Researcher: The target is an integron gene cassette protein from Alphaproteobacteria.

Target sequence: MPLQCRKALPRPRAPDPFLQSNPDQTRPRAGLSISDKEPVMADYFTHFSCLLDAGSPENAAKAMALFHRLRAEEADADEPAINGFDLVQQDGPGGAQLWIHDDDQGDVEGVINFVLRLAEELNLSGLWGFDFAHTCSRPRVEAFGGGAHVIDLGSRKSIGWISTHEWLNAVLNGEDVDAVEAVAG

Starting minibinder: SSRKEELMRIAEKVKEVMKKILGDEIEKVILIISRRKDFVRVKIRDKEDPNRVTYFNIFKEYLQ

Here is the predicted structure of the unmutated complex.
Amino acid sequence: MPLQCRKALPRPRAPDPFLQSNPDQTRPRAGLSISDKEPVMADYFTHFSCLLDAGSPENAAKAMALFHRLRAEEADADEPAINGFDLVQQDGPGGAQLWIHDDDQGDVEGVINFVLRLAEELNLSGLWGFDFAHTCSRPRVEAFGGGAHVIDLGSRKSIGWISTHEWLNAVLNGEDVDAVEAVAG
Amino acid sequence: SSRKEELMRIAEKVKEVMKKILGDEIEKVILIISRRKDFVRVKIRDKEDPNRVTYFNIFKEYLQ
């Protein structure tokens, strides 16, 4: 008699119908608070806030124009490559800083794709990177963490990354048997 | 074998990348390199304090 695991926890939601308060009368909500109910469904978030030096105010303006153009070109795309972040030219004379931030549903790949394109368009150089955090509206196992990503602007390539989950796995489960020690020098 | 020679070649490229990232601090660490399917994992350990360890993953594409 095979007992199969069933999804016994469908998310029961119209999302939060009692926040839309009753039209004529708000029913007393004693005993019913959001903190007393744990939703079956969860929202997942990715957050980041970082600065990119465009090198000049002219470059920063070009970056803003590129950003708007790419977003417009992908307005009807099924899987837009440039999504999940906002771009703001920071104030200040001689300011060449671009503020890159999420809108709760951040897309790390979106930022990477844009910065790689920007490095090509503006012929940027040097190293650039950012870190980000993953969170969840519920205490879901493995839903919390983050990482960082580093780009070689001059070669227009990603160098590498770190991940909190990969770091923990490496520490807790030991090293690969193929590891090779390399001494700097 | 050619596998050993490839690993040594990868190790030299990893040193170059890590020098770019760490600068002169590379002289203070030991790099332990592990290959994965699409990336190389670098364990960075302080020469004087073996409890000071971190990791960094490098895309194999970047090492080519």

Modeller: All structures and binding outcomes here are computed, not measured.

Researcher: The first candidate has Phe56→Ile and Asn57→Pro in the binder's third strand. Phe56 packs on target Ile159 through Ile162, while Asn57 pairs its backbone with Trp161 and hydrogen-bonds to Glu166.

Modeller: It is far less likely to bind, by the model, and has no reliable pose. Proline lacks a backbone NH, so it probably breaks the strand pairing, though isoleucine may contribute.

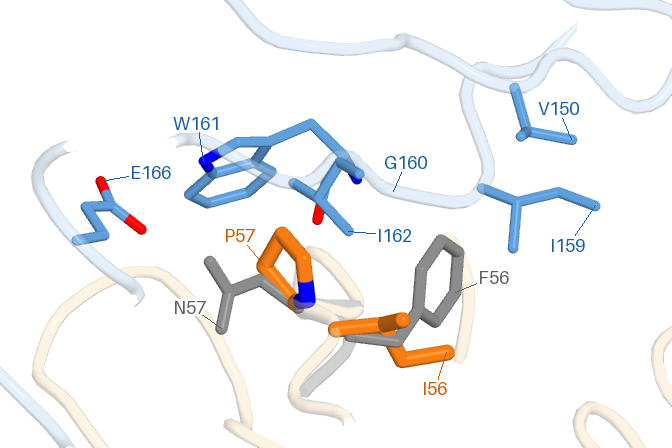
Phe56→Ile and Asn57→Pro overlaid on the earlier pose near Trp161 and Glu166, with old side chains gray, new ones orange and target residues blue. Throughout, dashed lines are the polar contacts of just the one model drawn; the description keeps to bonds found in a majority of the models.

Researcher: What about Arg36→Tyr with Arg41→Ile? Arg36, in a loop, forms a salt bridge with target Asp176, and Arg41, in the second strand, grazes Glu166 and Ala170.

Modeller: These are expected to reduce affinity sharply. Tyr36 only brushes target Glu175, and Ile41 has no lasting partner. Removing two positive charges beside an acidic patch is the likely cost.

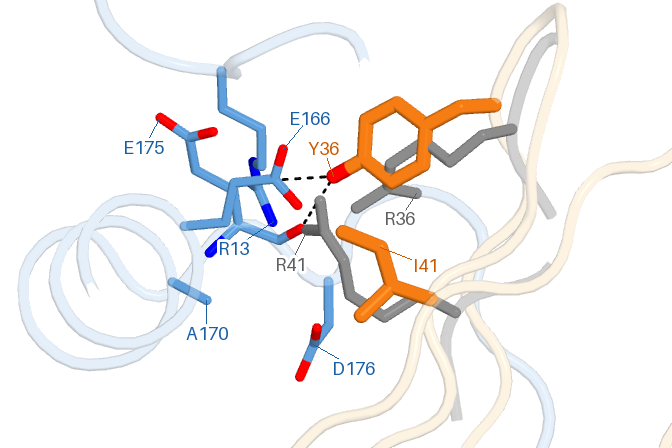
Arg36→Tyr and Arg41→Ile near target Glu166, Glu175 and Asp176.

Researcher: And Phe56→Tyr with Asn57→Tyr, where both original residues lie against target Trp161?

Modeller: The predicted effect is strongly negative, with no dependable placement of the binder. An added hydroxyl and a bulky new ring may fit the paired strands poorly, but their effects can't be separated.

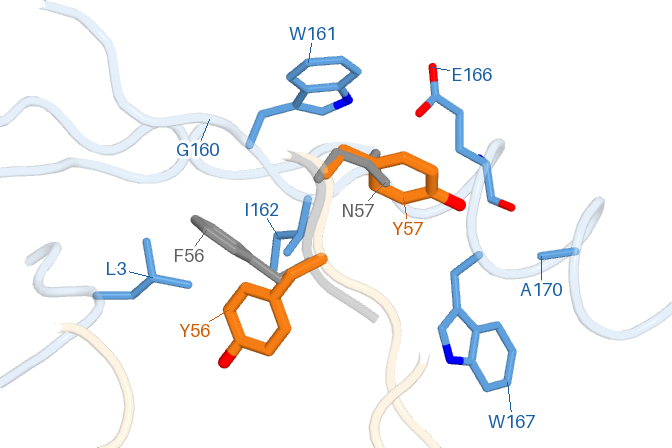
Phe56→Tyr and Asn57→Tyr near target Gly160, Trp161 and Glu166.

Researcher: Take Arg41→His and Phe59→Leu. Arg41 lightly touches target Glu166 and Ala170. Phe59, in the third strand, covers His149 and Ser158 through Trp161, pairing its backbone with Ile159.

Modeller: The pair is predicted to destabilize the complex. Leu59 keeps the backbone bond but packs only on target Ser158 and Trp161, and His41 just skims Ala170. Leucine probably covers this broad patch less well than a ring.

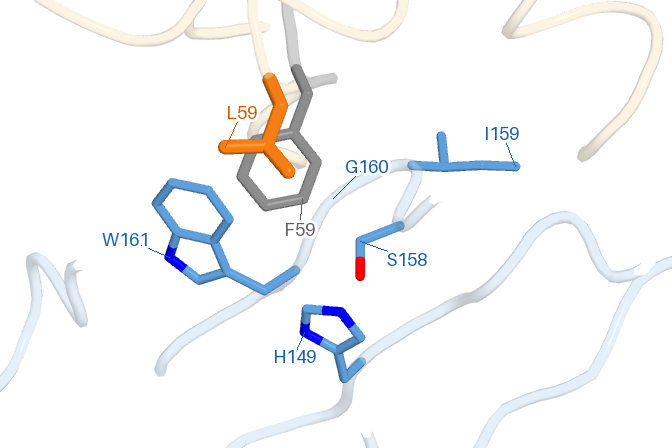
Phe59→Leu beside target His149 and Ser158 through Trp161.

Researcher: How do Ile33→Leu and Phe56→Asn fare? Ile33, in the first strand, shares a backbone hydrogen bond with target Val180, and Phe56 rests on Ile159 through Ile162.

Modeller: Binding becomes much less likely, by the model, and no trustworthy pose emerges. Small, polar asparagine seems a poor substitute on that hydrophobic surface, although Leu33 could also matter.

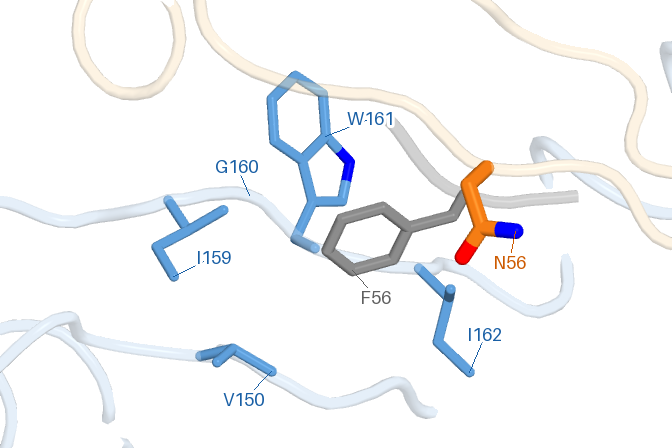
Phe56→Asn overlaid on the earlier pose beside target Ile159 through Ile162.

Researcher: Next come Ile26→Lys and Tyr62→Gln. Ile26, in the second helix, touches target Ala184. Tyr62, in the binder's tail, hydrogen-bonds to Asp152 and packs on Lys157 and Ile159.

Modeller: The predicted effect is negative. Lys26 reaches target Ala184 and Gly185, while Gln62 contacts Lys157 and Ser158 but not Asp152. The binder's Phe56 also loses some packing, so the tyrosine may help seat the whole strand.

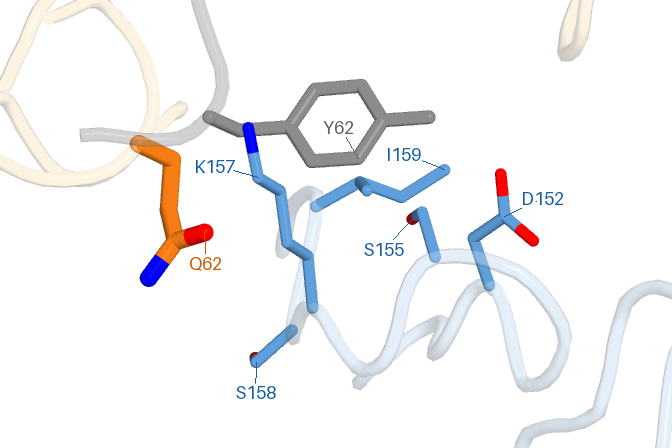
Tyr62→Gln near target Asp152, Lys157, Ser158 and Ile159.

Researcher: What of Tyr55→Leu with Tyr62→Leu? Tyr55, in the third strand, leans on Trp167 and Ala170 of a target helix, and Tyr62 meets Asp152, Lys157 and Ile159.

Modeller: A large drop in affinity is expected, and the pose is uncertain. Leucine offers neither a ring nor a hydroxyl, so hydrophobicity alone seems insufficient at one or both sites.

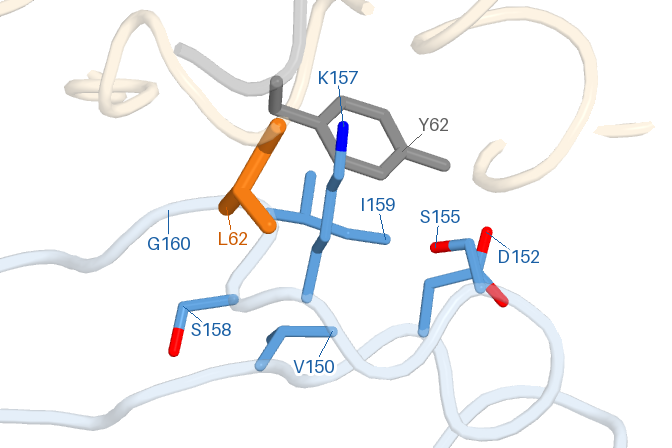
Tyr62→Leu overlaid on the earlier pose near target Asp152, Lys157 and Ile159.

Researcher: Consider Lys15→Val and Lys20→Leu in the first helix. Lys15 packs on target Ala182 and hydrogen-bonds to Val183's backbone. Lys20 touches Leu127 and forms a salt bridge with Asp152.

Modeller: This is expected to enhance affinity, and it becomes the running best. Val15 lightly touches target Ala182 through Ala184, Leu20 keeps Leu127, and the binder's Ile21 now packs on Ile159. Nonpolar side chains plausibly suit these nonpolar partners enough to outweigh the lost polar bonds.

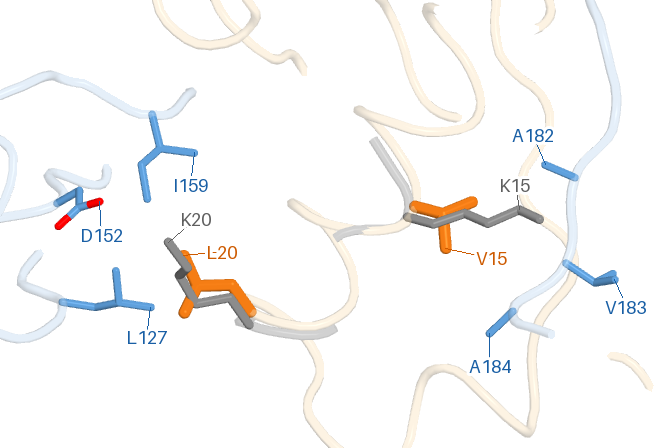
Lys15→Val and Lys20→Leu near target Leu127, Asp152 and Ala182 through Ala184.

Researcher: On that background, what do Ile21→Gln and Ser34→Arg do? Ile21 packs on target Ile159. Ser34, in the first strand, hydrogen-bonds to Asp176 and touches Ala179.

Modeller: They are predicted to destabilize the complex greatly. The binder shifts, both new residues make only glancing contacts, and its Leu20 leaves target Leu127. Glutamine may spoil the hydrophobic patch, and arginine may be too long for the serine's place.

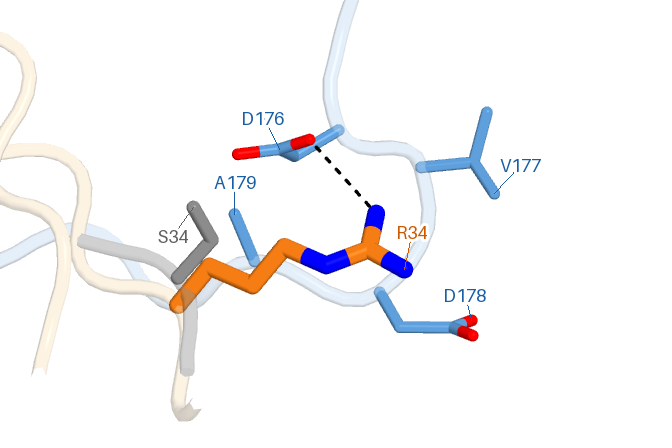
Ser34→Arg beside target Asp176 through Ala179.

Researcher: And Ile30→Trp with Arg41→Ile? Ile30, in the first strand, packs on target Glu181 and Val183. Arg41 now forms salt bridges with Glu166 and Asp176 and touches Ala170.

Modeller: This candidate is less likely to bind, by the model. Trp30 merely grazes target Glu181, and Ile41 makes no stable contact. The lost salt bridges are a plausible cause, though tryptophan may also fit badly.

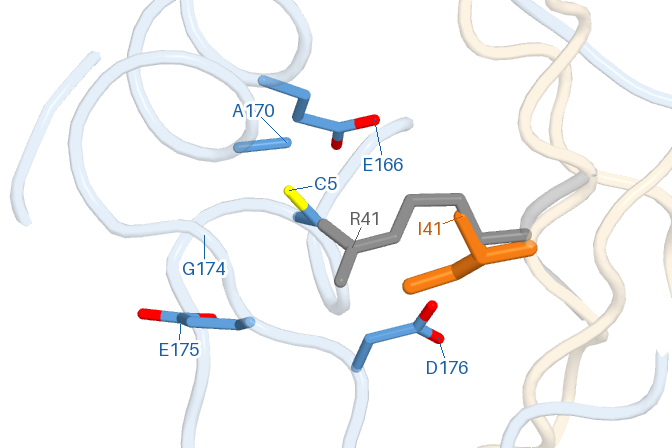
Arg41→Ile near target Glu166, Ala170 and Asp176.

Researcher: How about Met8→Glu and Ile26→Ala? Met8, in the first helix, has no regular target partner, and Ile26 packs on target Ala184.

Modeller: The predicted effect is positive, so both carry forward into the running best. Glu8 stays off the interface, Ala26 hardly touches target Ala184, and the binder's Lys19 now packs there. The contacts don't clearly explain the gain.

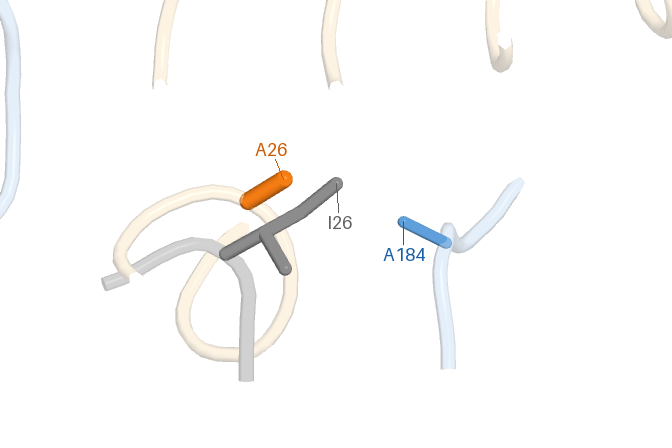
Ile26→Ala beside target Ala184.

Researcher: Take Asn57→Leu and Phe59→Asp. Asn57 pairs with and packs on target Trp161, while Phe59 spans His149 and Ser158 through Trp161.

Modeller: These are expected to reduce affinity. Leu57 keeps target Trp161 and adds Glu166, but Asp59 retains only its backbone bond to Ile159. As with leucine at 59, losing the ring's packing is the likely problem.

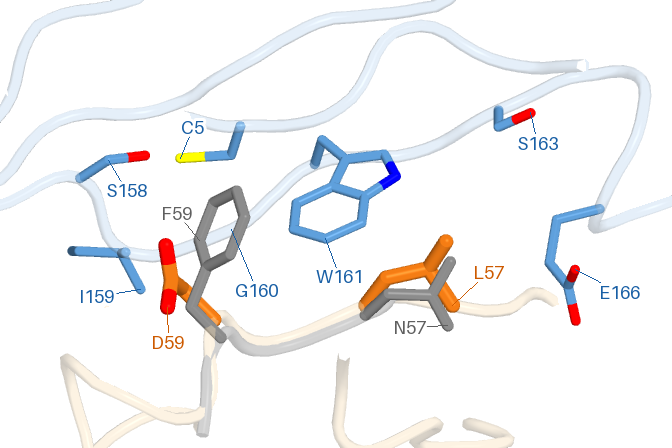
Asn57→Leu and Phe59→Asp near target Ile159, Trp161 and Glu166.

Researcher: What about Arg52→Lys and Asn57→Gln? Arg52 sits in a loop without steady target contact, and Asn57 pairs with target Trp161.

Modeller: Predicted affinity is essentially unchanged, so the running best stays. Lys52 remains free, while Gln57 keeps the pairing, adds a hydrogen bond to target Trp161's backbone and touches Glu166. The extra contacts bring no evident benefit.

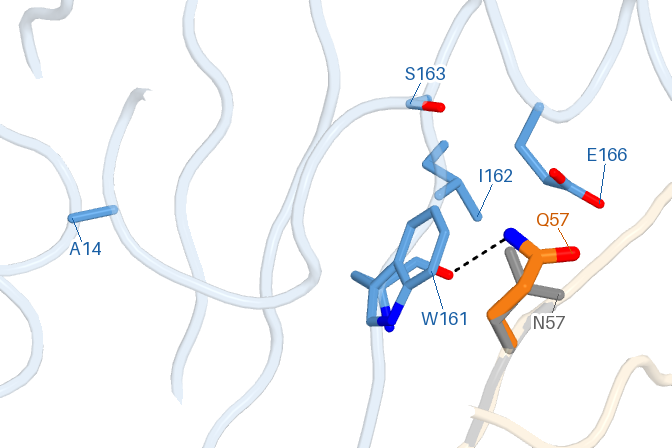
Asn57→Gln beside target Trp161 and Glu166.

Researcher: And Arg52→Lys with Asn57→Pro, changing the same free loop residue and the same partner of target Trp161?

Modeller: The model makes binding far less likely and finds no convincing pose. Since Lys52 is tolerated alongside Gln57, this points to proline, presumably because it disrupts backbone pairing.

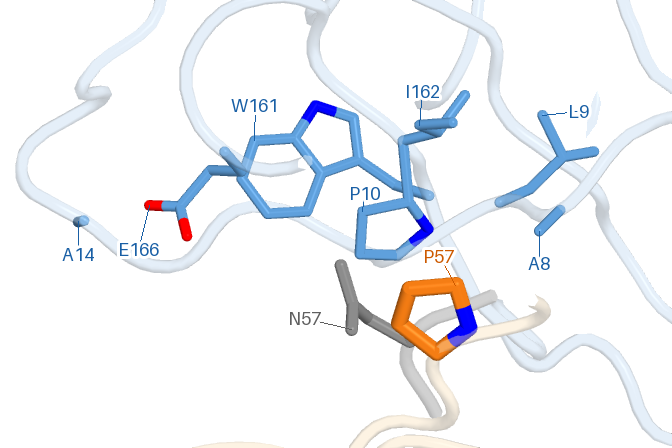
Asn57→Pro near target Trp161, Ile162 and Glu166.

Researcher: Consider Leu31→Ser and Arg52→Tyr. Leu31, in the first strand, pairs its backbone with target Ala182, and Arg52 has no fixed partner.

Modeller: The complex is predicted to be strongly destabilized. The pose moves, Tyr52 stays unengaged, and Ser31 only brushes target Ala179 and Val180. Binder positions 31 and 33 both lose their backbone bonds, suggesting that leucine helps hold this strand in place.

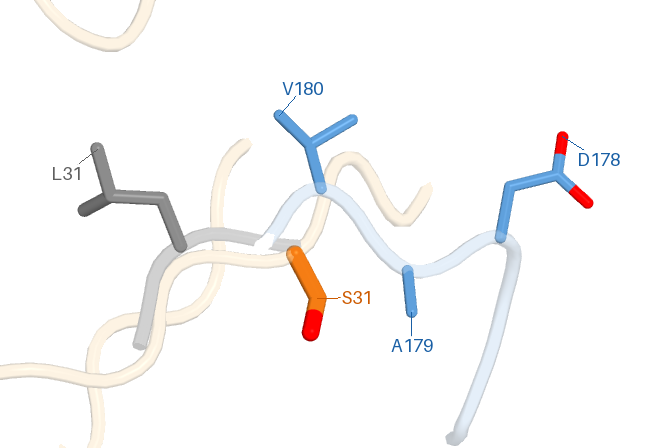
Leu31→Ser near target Asp178 through Val180, with the old binder overlaid on the new pose.

Researcher: What of Ile44→Phe and Tyr55→Ile? Ile44, in the second strand, has no consistent target contact. Tyr55 packs on target Trp167, Ala170 and Val171.

Modeller: Affinity is expected to fall. Ile55 loses target Val171, Phe44 finds no partner, and the binder's Ile21 leaves Ile159. Isoleucine may cover the helix less fully, or Phe44 may disturb the binder's own packing.

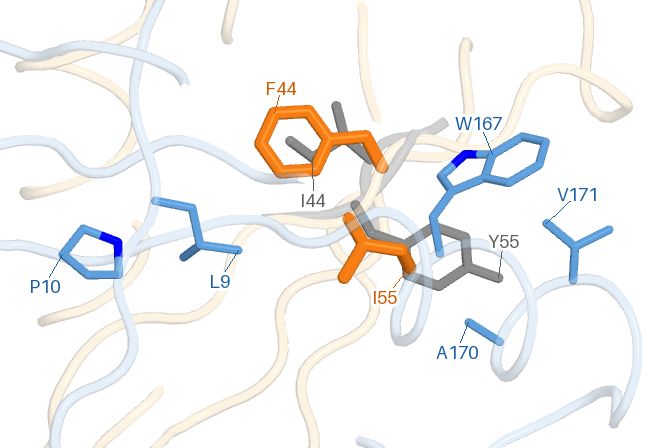
Ile44→Phe and Tyr55→Ile with target Trp167, Ala170 and Val171.

Researcher: Which design comes out best overall?

Modeller: The one carrying Met8→Glu, Lys15→Val, Lys20→Leu and Ile26→Ala. It is expected to bind better than the start, and its predicted interface is confident.

Final sequence: SSRKEELERIAEKVVEVMKLILGDEAEKVILIISRRKDFVRVKIRDKEDPNRVTYFNIFKEYLQ

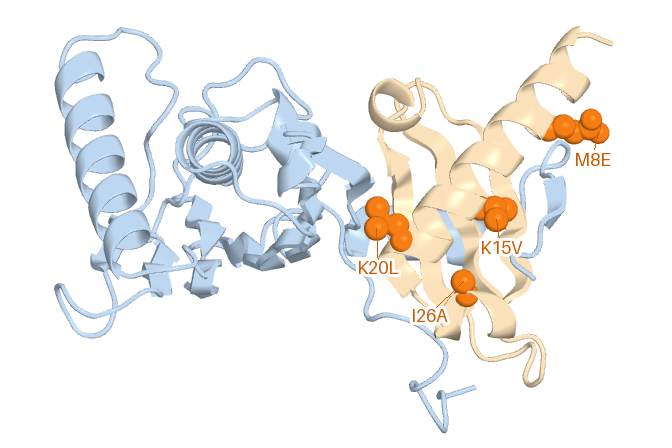
The final complex, with the target pale blue, the binder pale orange and side chains that differ from the start as orange spheres.

Researcher: So what does this target want from a binder?

Modeller: The predictions favor two stretches of backbone pairing: binder 31 and 33 with target Ala182 and Val180, and binder 57 and 59 with Trp161 and Ile159. Around these, they favor the binder's aromatic Tyr55, Phe56, Phe59 and Tyr62, with asparagine or glutamine at 57. Nonpolar residues suit binder positions 15, 20, 21 and 31, while Arg36, Arg41 and a small Ser34 suit the target's acidic patch around Glu166 and Asp176.

Most of this is inferred from paired substitutions. The clearest thing to avoid is proline at 57. The predictions also argue against replacing the aromatic rings, removing those arginines, or making 21 or 31 polar.